Scientist: A tryptophan stands out among the leucines, alanines and arginines on a largely helical face of our target, the ribonuclease VapC from Alphaproteobacteria. The binder is a nanobody, and both chains are numbered sequentially rather than by an antibody scheme.

The target: MTISTLVDTNVLIDILGPAEMDARRWSLAALKQTLADGPIVFSAIVWAELSKPSLGEDALARALAWLRPLCEDLPFSAAYPAGSAHNLYRMRGGRRERTLPDFLIGAHALVAGHRLLTRDPARYRSYFPGLNILSPETYPLGDD

The starting nanobody: EVQLVESGGGLVQAGGSLRLSCVASGIDISAYFVAWYRQPPGNERDWVATILDSFTMYADSVKGRFTVSRDNAKNTLYLQMNSLEPEDTATYYCWDLLFDIWGQGTLVTVSS

In silico complex, binder last:
């Protein structure tokens, strides 16, 4: 059985730029495991978040080629669930700015039937309870 | 000036081995993301192998046959290619993320 996995921005940042050694080590190990489980998926939202003035799109694609990613547009069917989750977050007193991309990423994974790989699962877990999440909580590195 | 120079290509019989080298100048490859790519005749460049910190990753088509390594003292990236097959015929390139530069390539031809 294969499991498709949509990868959150924070995991890819760990392997592309400066990162704490433990975070990079976890993200690399998790990415290797997800490659063994099935295809890797990038949301258009994640791709947008990886852009930098100093890095061309072709170079970004080359750096990530080893993941053999399937790049997916945001499904229109993910938009309203993301907005609804974001509204619920705000009604519950949520005050963090720039949270809508997380809700779009979570909704994309949920409606497309992908597992989500992230280092920061809390909001995804809270607002998308049906979402299958791979994170340090569910995939801790062993001492070996 | 930043440069990458590949060498070690040539004509080899199927089942044979070659070791490719990529000598870097102007950058320290131990600190940066570097990779091997290859371009078969008439085709696009395909990823072959990546080294980052202590991790190595390989395309499925070369896994178990190719080994990437580096010698930080010589600022050199290596690709050890064993059990070569005719479909491994390509120009091989090293690539650096920091400056988005390629070497000039080294041709590998595997005859049956």
């Amino acid at each position: 059985m294969t499991i498709s996995t949509l990868v959150d921005t924070n995991v890819l940042i760990d392997i592309l730029g400066p990162a704490e050694m433990d975070a990079r080590r976890w993200s690399l190990a998790a990415l290797k495991q997800t490659l063994a489980d099935g295809p890797i998926v990038f949301s258009a939202i994640v791709w947008a978040e990886l852009s930098k003035p100093s890095l061309g799109e072709d170079a970004l694609a080359r750096a990530l080629a080893w993941l053999r990613p399937l790049c997916e547009d945001l499904p229109f069917s993910a938009a309203y669930p993301a907005g609804s989750a974001h509204n619920l977050y705000r009604m519950r007193g949520g005050r963090r700015e720039r949270t809508l991309p997380d809700f779009l990423i979570g909704a994309h994974a949920l409606v497309a039937g992908h597992r989500l790989l992230t280092r920061d699962p809390a909001r995804y877990r809270s607002y998308f309870p049906g979402l299958n999440i791979l994170s340090p909580e569910t995939y801790p590195l062993g001492d070996d | 000036e930043v440069q990458l120079v590949e060498s070690g290509g040539g004509l080899v019989q199927a089942g044979g081995s070659l070791r490719l080298s990529c000598v870097a100048s102007g950058i320290d490859i131990s600190a940066y993301f570097v990779a091997w790519y290859r371009q078969p005749p008439g085709n696009e460049r395909d990823w072959v192998a990546t080294i980052l910190d202590s991790f190595t990753m390989y395309a499925d088509s070369v896994k178990g046959r190719f080994t990437v390594s580096r010698d930080n003292a010589k600022n050199t990236l290596y690709l050890q290619m064993n059990s070569l097959e005719p479909e491994d015929t390509a120009t091989y390139y090293c690539w650096d993320l920091l400056f988005d530069i390629w070497g000039q390539g080294t041709l590998v031809t595997v005859s049956s």

Colleague: Every structure and every change in binding here is computed, not measured. The starting design, our first baseline, has no reliable position on the target.

Scientist: Is L52I/T56R, in CDR2, a gain or a loss for binding?

Colleague: A large predicted gain. The nanobody now settles into place, with its Ile52 against the target's Leu28 and Trp66, while its Arg56 makes no lasting contact. Branched, nonpolar isoleucine plausibly suits that greasy patch, though the mutations arrive together and neither can take the credit alone. This mutant becomes the baseline.

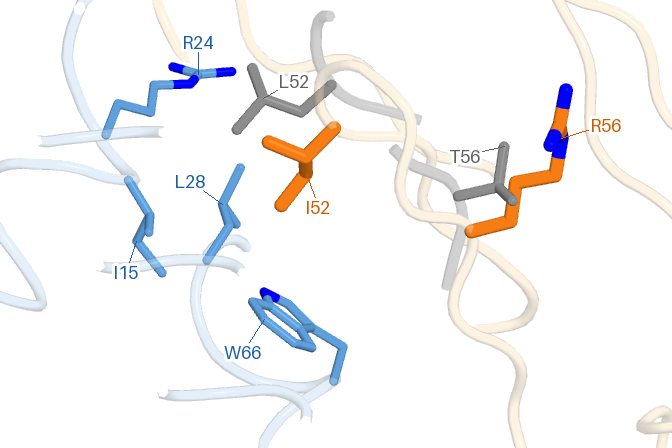
L52I/T56R near the target's Ile15, Arg24, Leu28 and Trp66, with old side chains gray, new ones orange and target residues blue. Only one of the repeated predictions is pictured each time, with dashes for its possible hydrogen bonds; the text follows the consensus of the predictions, so the two can differ.

Scientist: Tighter or looser binding after W95Q/D100Q, in CDR3?

Colleague: Much looser, by prediction. In the baseline, the binder's Trp95 covers the target's Ala59, Arg62 and Ala63, while its Asp100 touches Ala59 and forms a salt bridge with Arg62. Glutamines supply neither the broad ring nor the charge, which may be why no dependable pose remains.

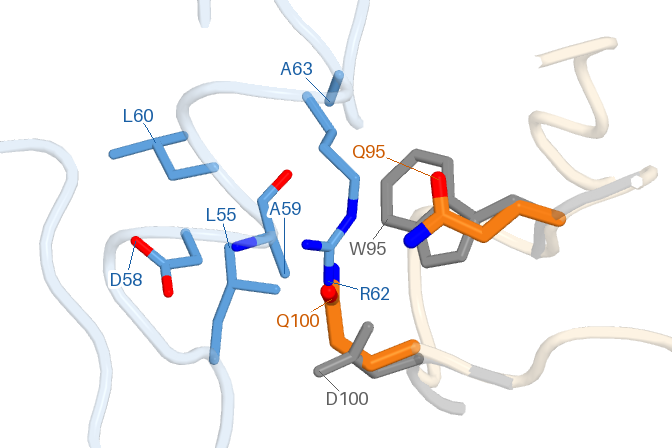
W95Q/D100Q laid onto the earlier design's pose, near the target's Ala59, Arg62 and Ala63.

Scientist: What verdict would you give I52H?

Colleague: Very unfavourable; predicted binding falls sharply. Ile52 rests against the target's Leu28 and Trp66, but with histidine the nanobody finds no settled position. A flat, polar ring seems a poor substitute on that nonpolar surface.

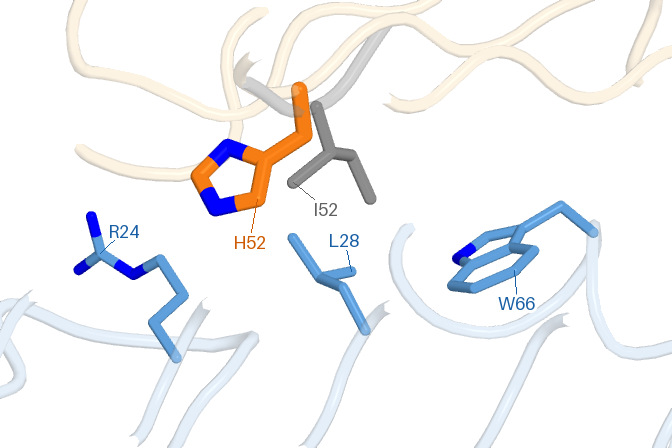
I52H beside the target's Arg24, Leu28 and Trp66.

Scientist: Does W95D/D100E come out as a gain or a loss?

Colleague: A large computed loss, with no trustworthy pose. Glutamate keeps the charge that Asp100 offers the target's Arg62, but with a longer reach, and aspartate replaces the Trp95 ring with a charge facing the target's Ala59 and Ala63. I suspect the missing ring, though the pair cannot prove it.

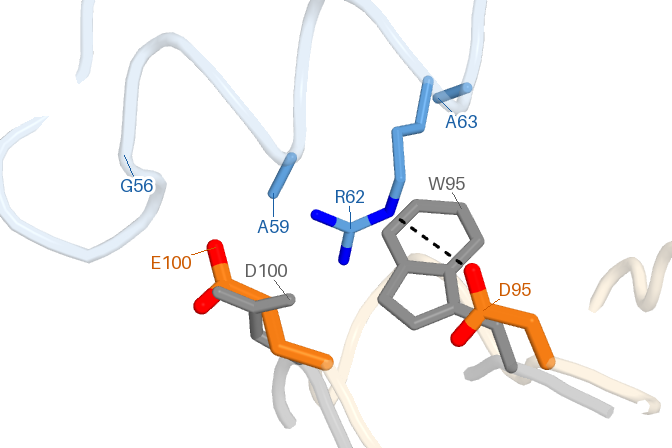
W95D/D100E near the target's Ala59, Arg62 and Ala63.

Scientist: Is binding tighter or looser with A31N, in CDR1?

Colleague: Neither, really, as modelled. The binder's Ala31 only grazes the target's Pro18, and asparagine holds no steady contact. The position appears peripheral, and the baseline keeps alanine.

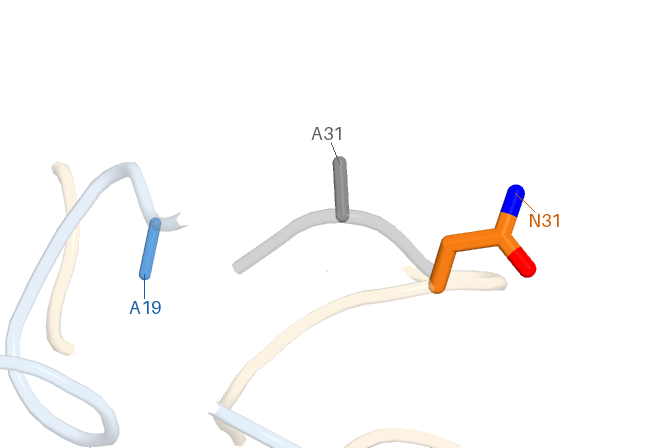
A31N near the target's Ala19.

Scientist: Your verdict on I52F/F55L?

Colleague: Unfavourable; expected binding goes down. Position 52 leaves the target's Leu28 and Trp66 for Arg24, and position 55 trades Leu28 for Trp66 while keeping Lys32. The binder's Thr50 gains Trp66, but its Phe33 loses Ala63 and its Asp53 loses a salt bridge with Arg24. Redistributing the bulk apparently disturbs the fit beyond the mutated positions.

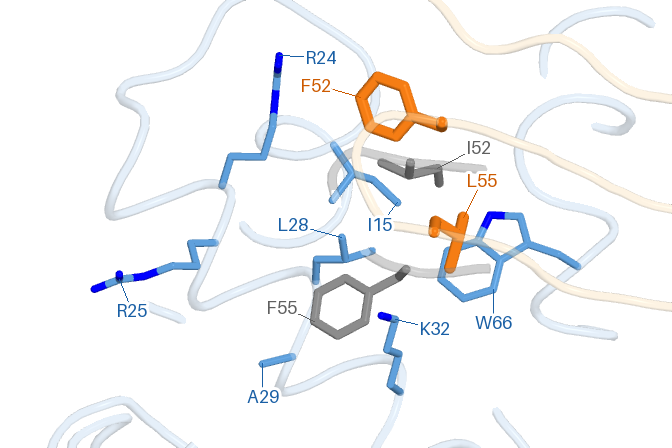
I52F/F55L among the target's Arg24, Leu28, Lys32 and Trp66.

Scientist: Would you call F33Y/D53N a gain or a loss?

Colleague: A heavy predicted loss. The baseline's Phe33 lies against the target's Ala63 and Trp66, and its Asp53 pairs with Arg24 and touches Leu28. The mutant has no reliable pose. Adding a hydroxyl at a nonpolar contact could be responsible, as could neutralising the salt bridge.

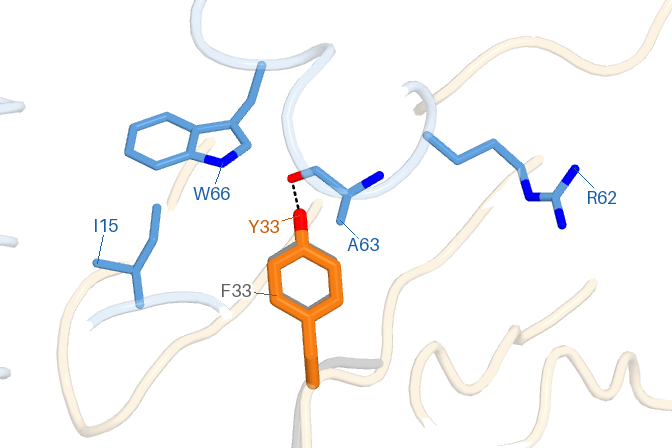
F33Y beside the target's Ile15, Arg62, Ala63 and Trp66.

Scientist: Tighter or looser after L97F?

Colleague: About the same, in the prediction. Like the binder's Leu97, phenylalanine nestles against the target's Leu16, Leu55, Ala59 and Ala63. The binder's Phe33 also picks up Leu16, and its Asp53 leans on Arg24, without evident benefit. The patch seems to accept either hydrophobic side chain, and leucine stays.

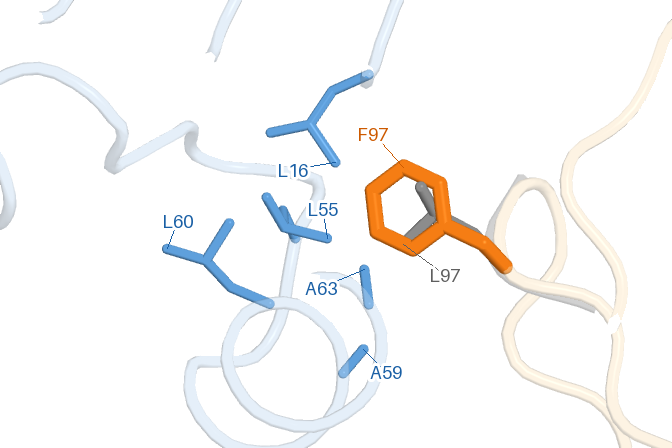
L97F among the target's Leu16, Leu55, Ala59 and Ala63.

Scientist: How would you judge I52K/D53N?

Colleague: Strongly unfavourable; computed binding drops, and the pose becomes uncertain. Lysine brings a positive charge where isoleucine meets the target's Leu28 and Trp66, while asparagine removes the negative partner of the nearby Arg24. Either change could be costly.

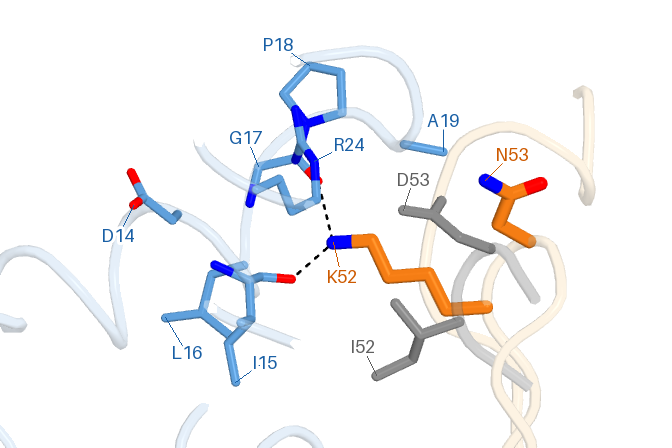
I52K/D53N near the target's Ile15, Leu16, Pro18 and Arg24.

Scientist: Is A31N/I52L a gain or a loss, in your view?

Colleague: A predicted loss. Asn31 brushes the target's Arg24 instead of Pro18. Leu52 keeps Leu28 and adds Ile15 and Arg24, but lets go of Trp66. Since A31N alone is neutral, leucine is the likelier cause: it matches isoleucine in size but branches farther from the backbone, suggesting that shape matters here.

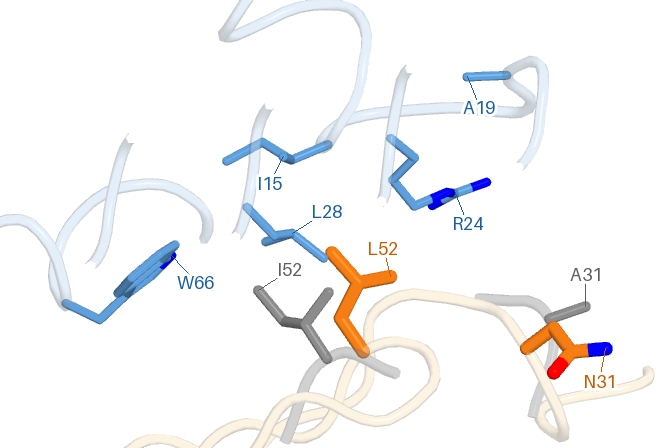
A31N/I52L near the target's Ile15, Arg24, Leu28 and Trp66.

Scientist: Does D53S/F55Y tighten or loosen binding?

Colleague: It is predicted to loosen it greatly, leaving no convincing pose. Serine cannot reproduce Asp53's salt bridge with the target's Arg24, and tyrosine adds a hydroxyl to the ring lying against Leu28 and Lys32. Each mutant so far that replaces Asp53 fares badly, but always with a second mutation, so its importance remains an inference.

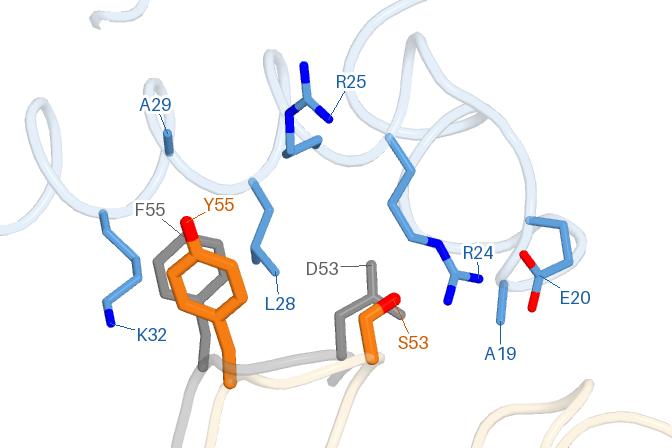
D53S/F55Y near the target's Arg24, Leu28, Ala29 and Lys32.

Scientist: What is the verdict on I52G?

Colleague: Very unfavourable; modelled binding falls steeply, and the nanobody no longer docks reliably. Glycine leaves no side chain to meet the target's Leu28 and Trp66, and may also make the loop floppier.

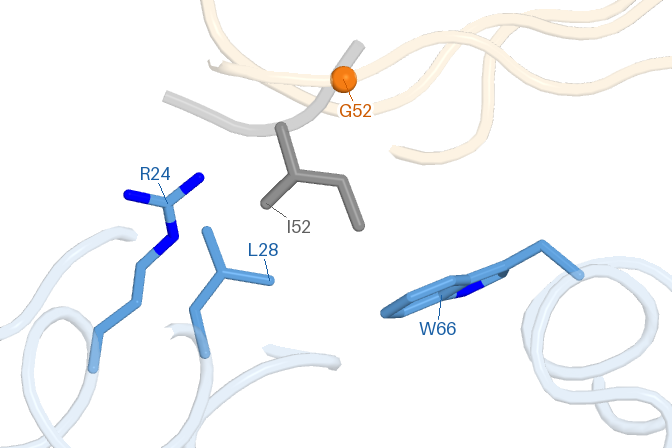
I52G beside the target's Arg24, Leu28 and Trp66.

Scientist: Gain or loss for D100I?

Colleague: A loss, as computed. Isoleucine keeps the contact with the target's Ala59 and adds Leu55, but gives up the salt bridge with Arg62. The extra nonpolar contact apparently fails to compensate. The pose survives, unlike in the mutants that also replace Trp95, which hints that the tryptophan helps hold it.

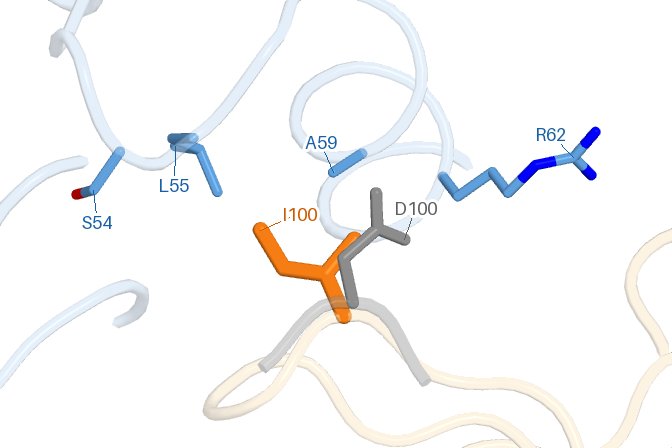
D100I near the target's Leu55, Ala59 and Arg62.

Scientist: Tighter or looser after M57E, in CDR2?

Colleague: Tighter, by prediction. Methionine and glutamate both lie against the target's Trp66, so the contacts alone do not explain it. Glutamate may keep that packing through its carbon stem while its charge suits a site rich in basic residues. This mutant is the new baseline.

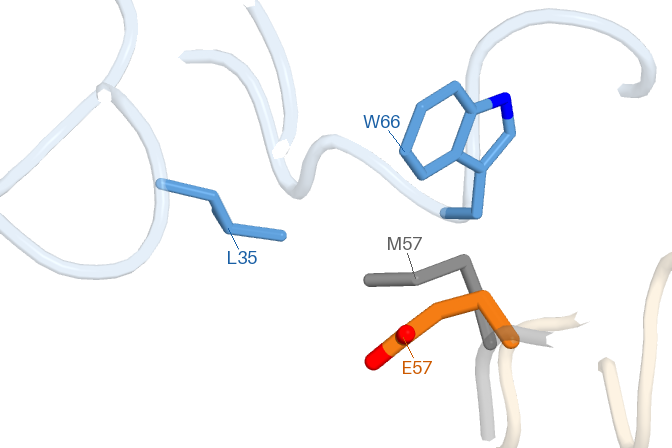
M57E beside the target's Leu35 and Trp66.

Scientist: And what verdict for F33L?

Colleague: Favourable; predicted binding goes up. In this baseline the binder's Phe33 touches the target's Ala63, and leucine does the same. The smaller, more flexible side chain may fit more easily, but the contacts give no clear reason. The mutation is carried forward.

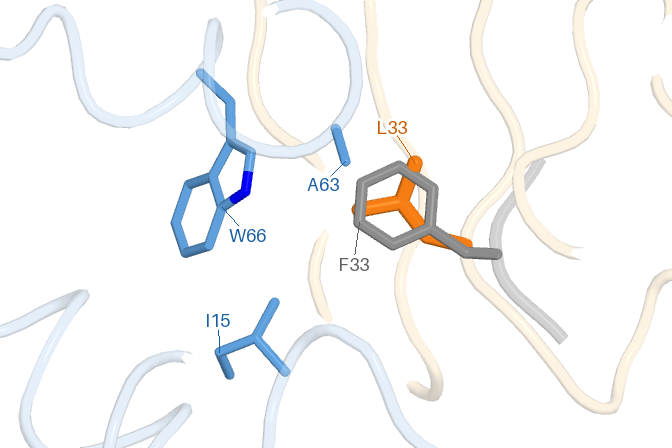
F33L near the target's Ile15, Ala63 and Trp66.

Scientist: Which design is best overall?

Colleague: The one carrying F33L/L52I/T56R/M57E. It is predicted to bind far better than the start, with a well-defined interface.

Its sequence: EVQLVESGGGLVQAGGSLRLSCVASGIDISAYLVAWYRQPPGNERDWVATIIDSFREYADSVKGRFTVSRDNAKNTLYLQMNSLEPEDTATYYCWDLLFDIWGQGTLVTVSS

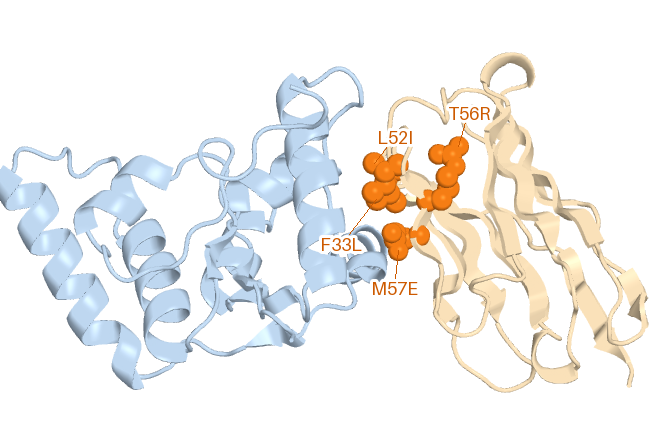
The final complex, with the target pale blue, the binder pale orange and side chains that differ from the start as orange spheres.

Scientist: So what does this target want from a binder?

Colleague: The predictions favour nonpolar packing bordered by acidic residues. The target's Leu28 and Trp66 prefer isoleucine at binder position 52, with Phe55 alongside on Leu28, Ala29 and Lys32, and the binder's Trp47 and Thr50 also against Trp66. Around the target's Ala63, they favour Trp95, leucine at 33, and leucine or phenylalanine at 97.

For charge, the final model pairs the binder's Asp53 with Arg24, Glu57 with Lys32, Asp100 with Arg62 and framework Asp60 with Arg68, although the binder's Lys63 sits near that last arginine, a possible repulsion. The binder's Tyr37 hydrogen-bonds to the backbone of Arg62, its Trp102 leans on the same residue, and its Tyr32 covers the target's Gly17 and Pro18.

The predictions argue against histidine or glycine at 52 and against trading Asp100's charge for a hydrophobic side chain. Less certainly, because the evidence comes from paired mutations, they discourage leucine, phenylalanine or lysine at 52, polar replacements for Trp95, and removing the charge at 53.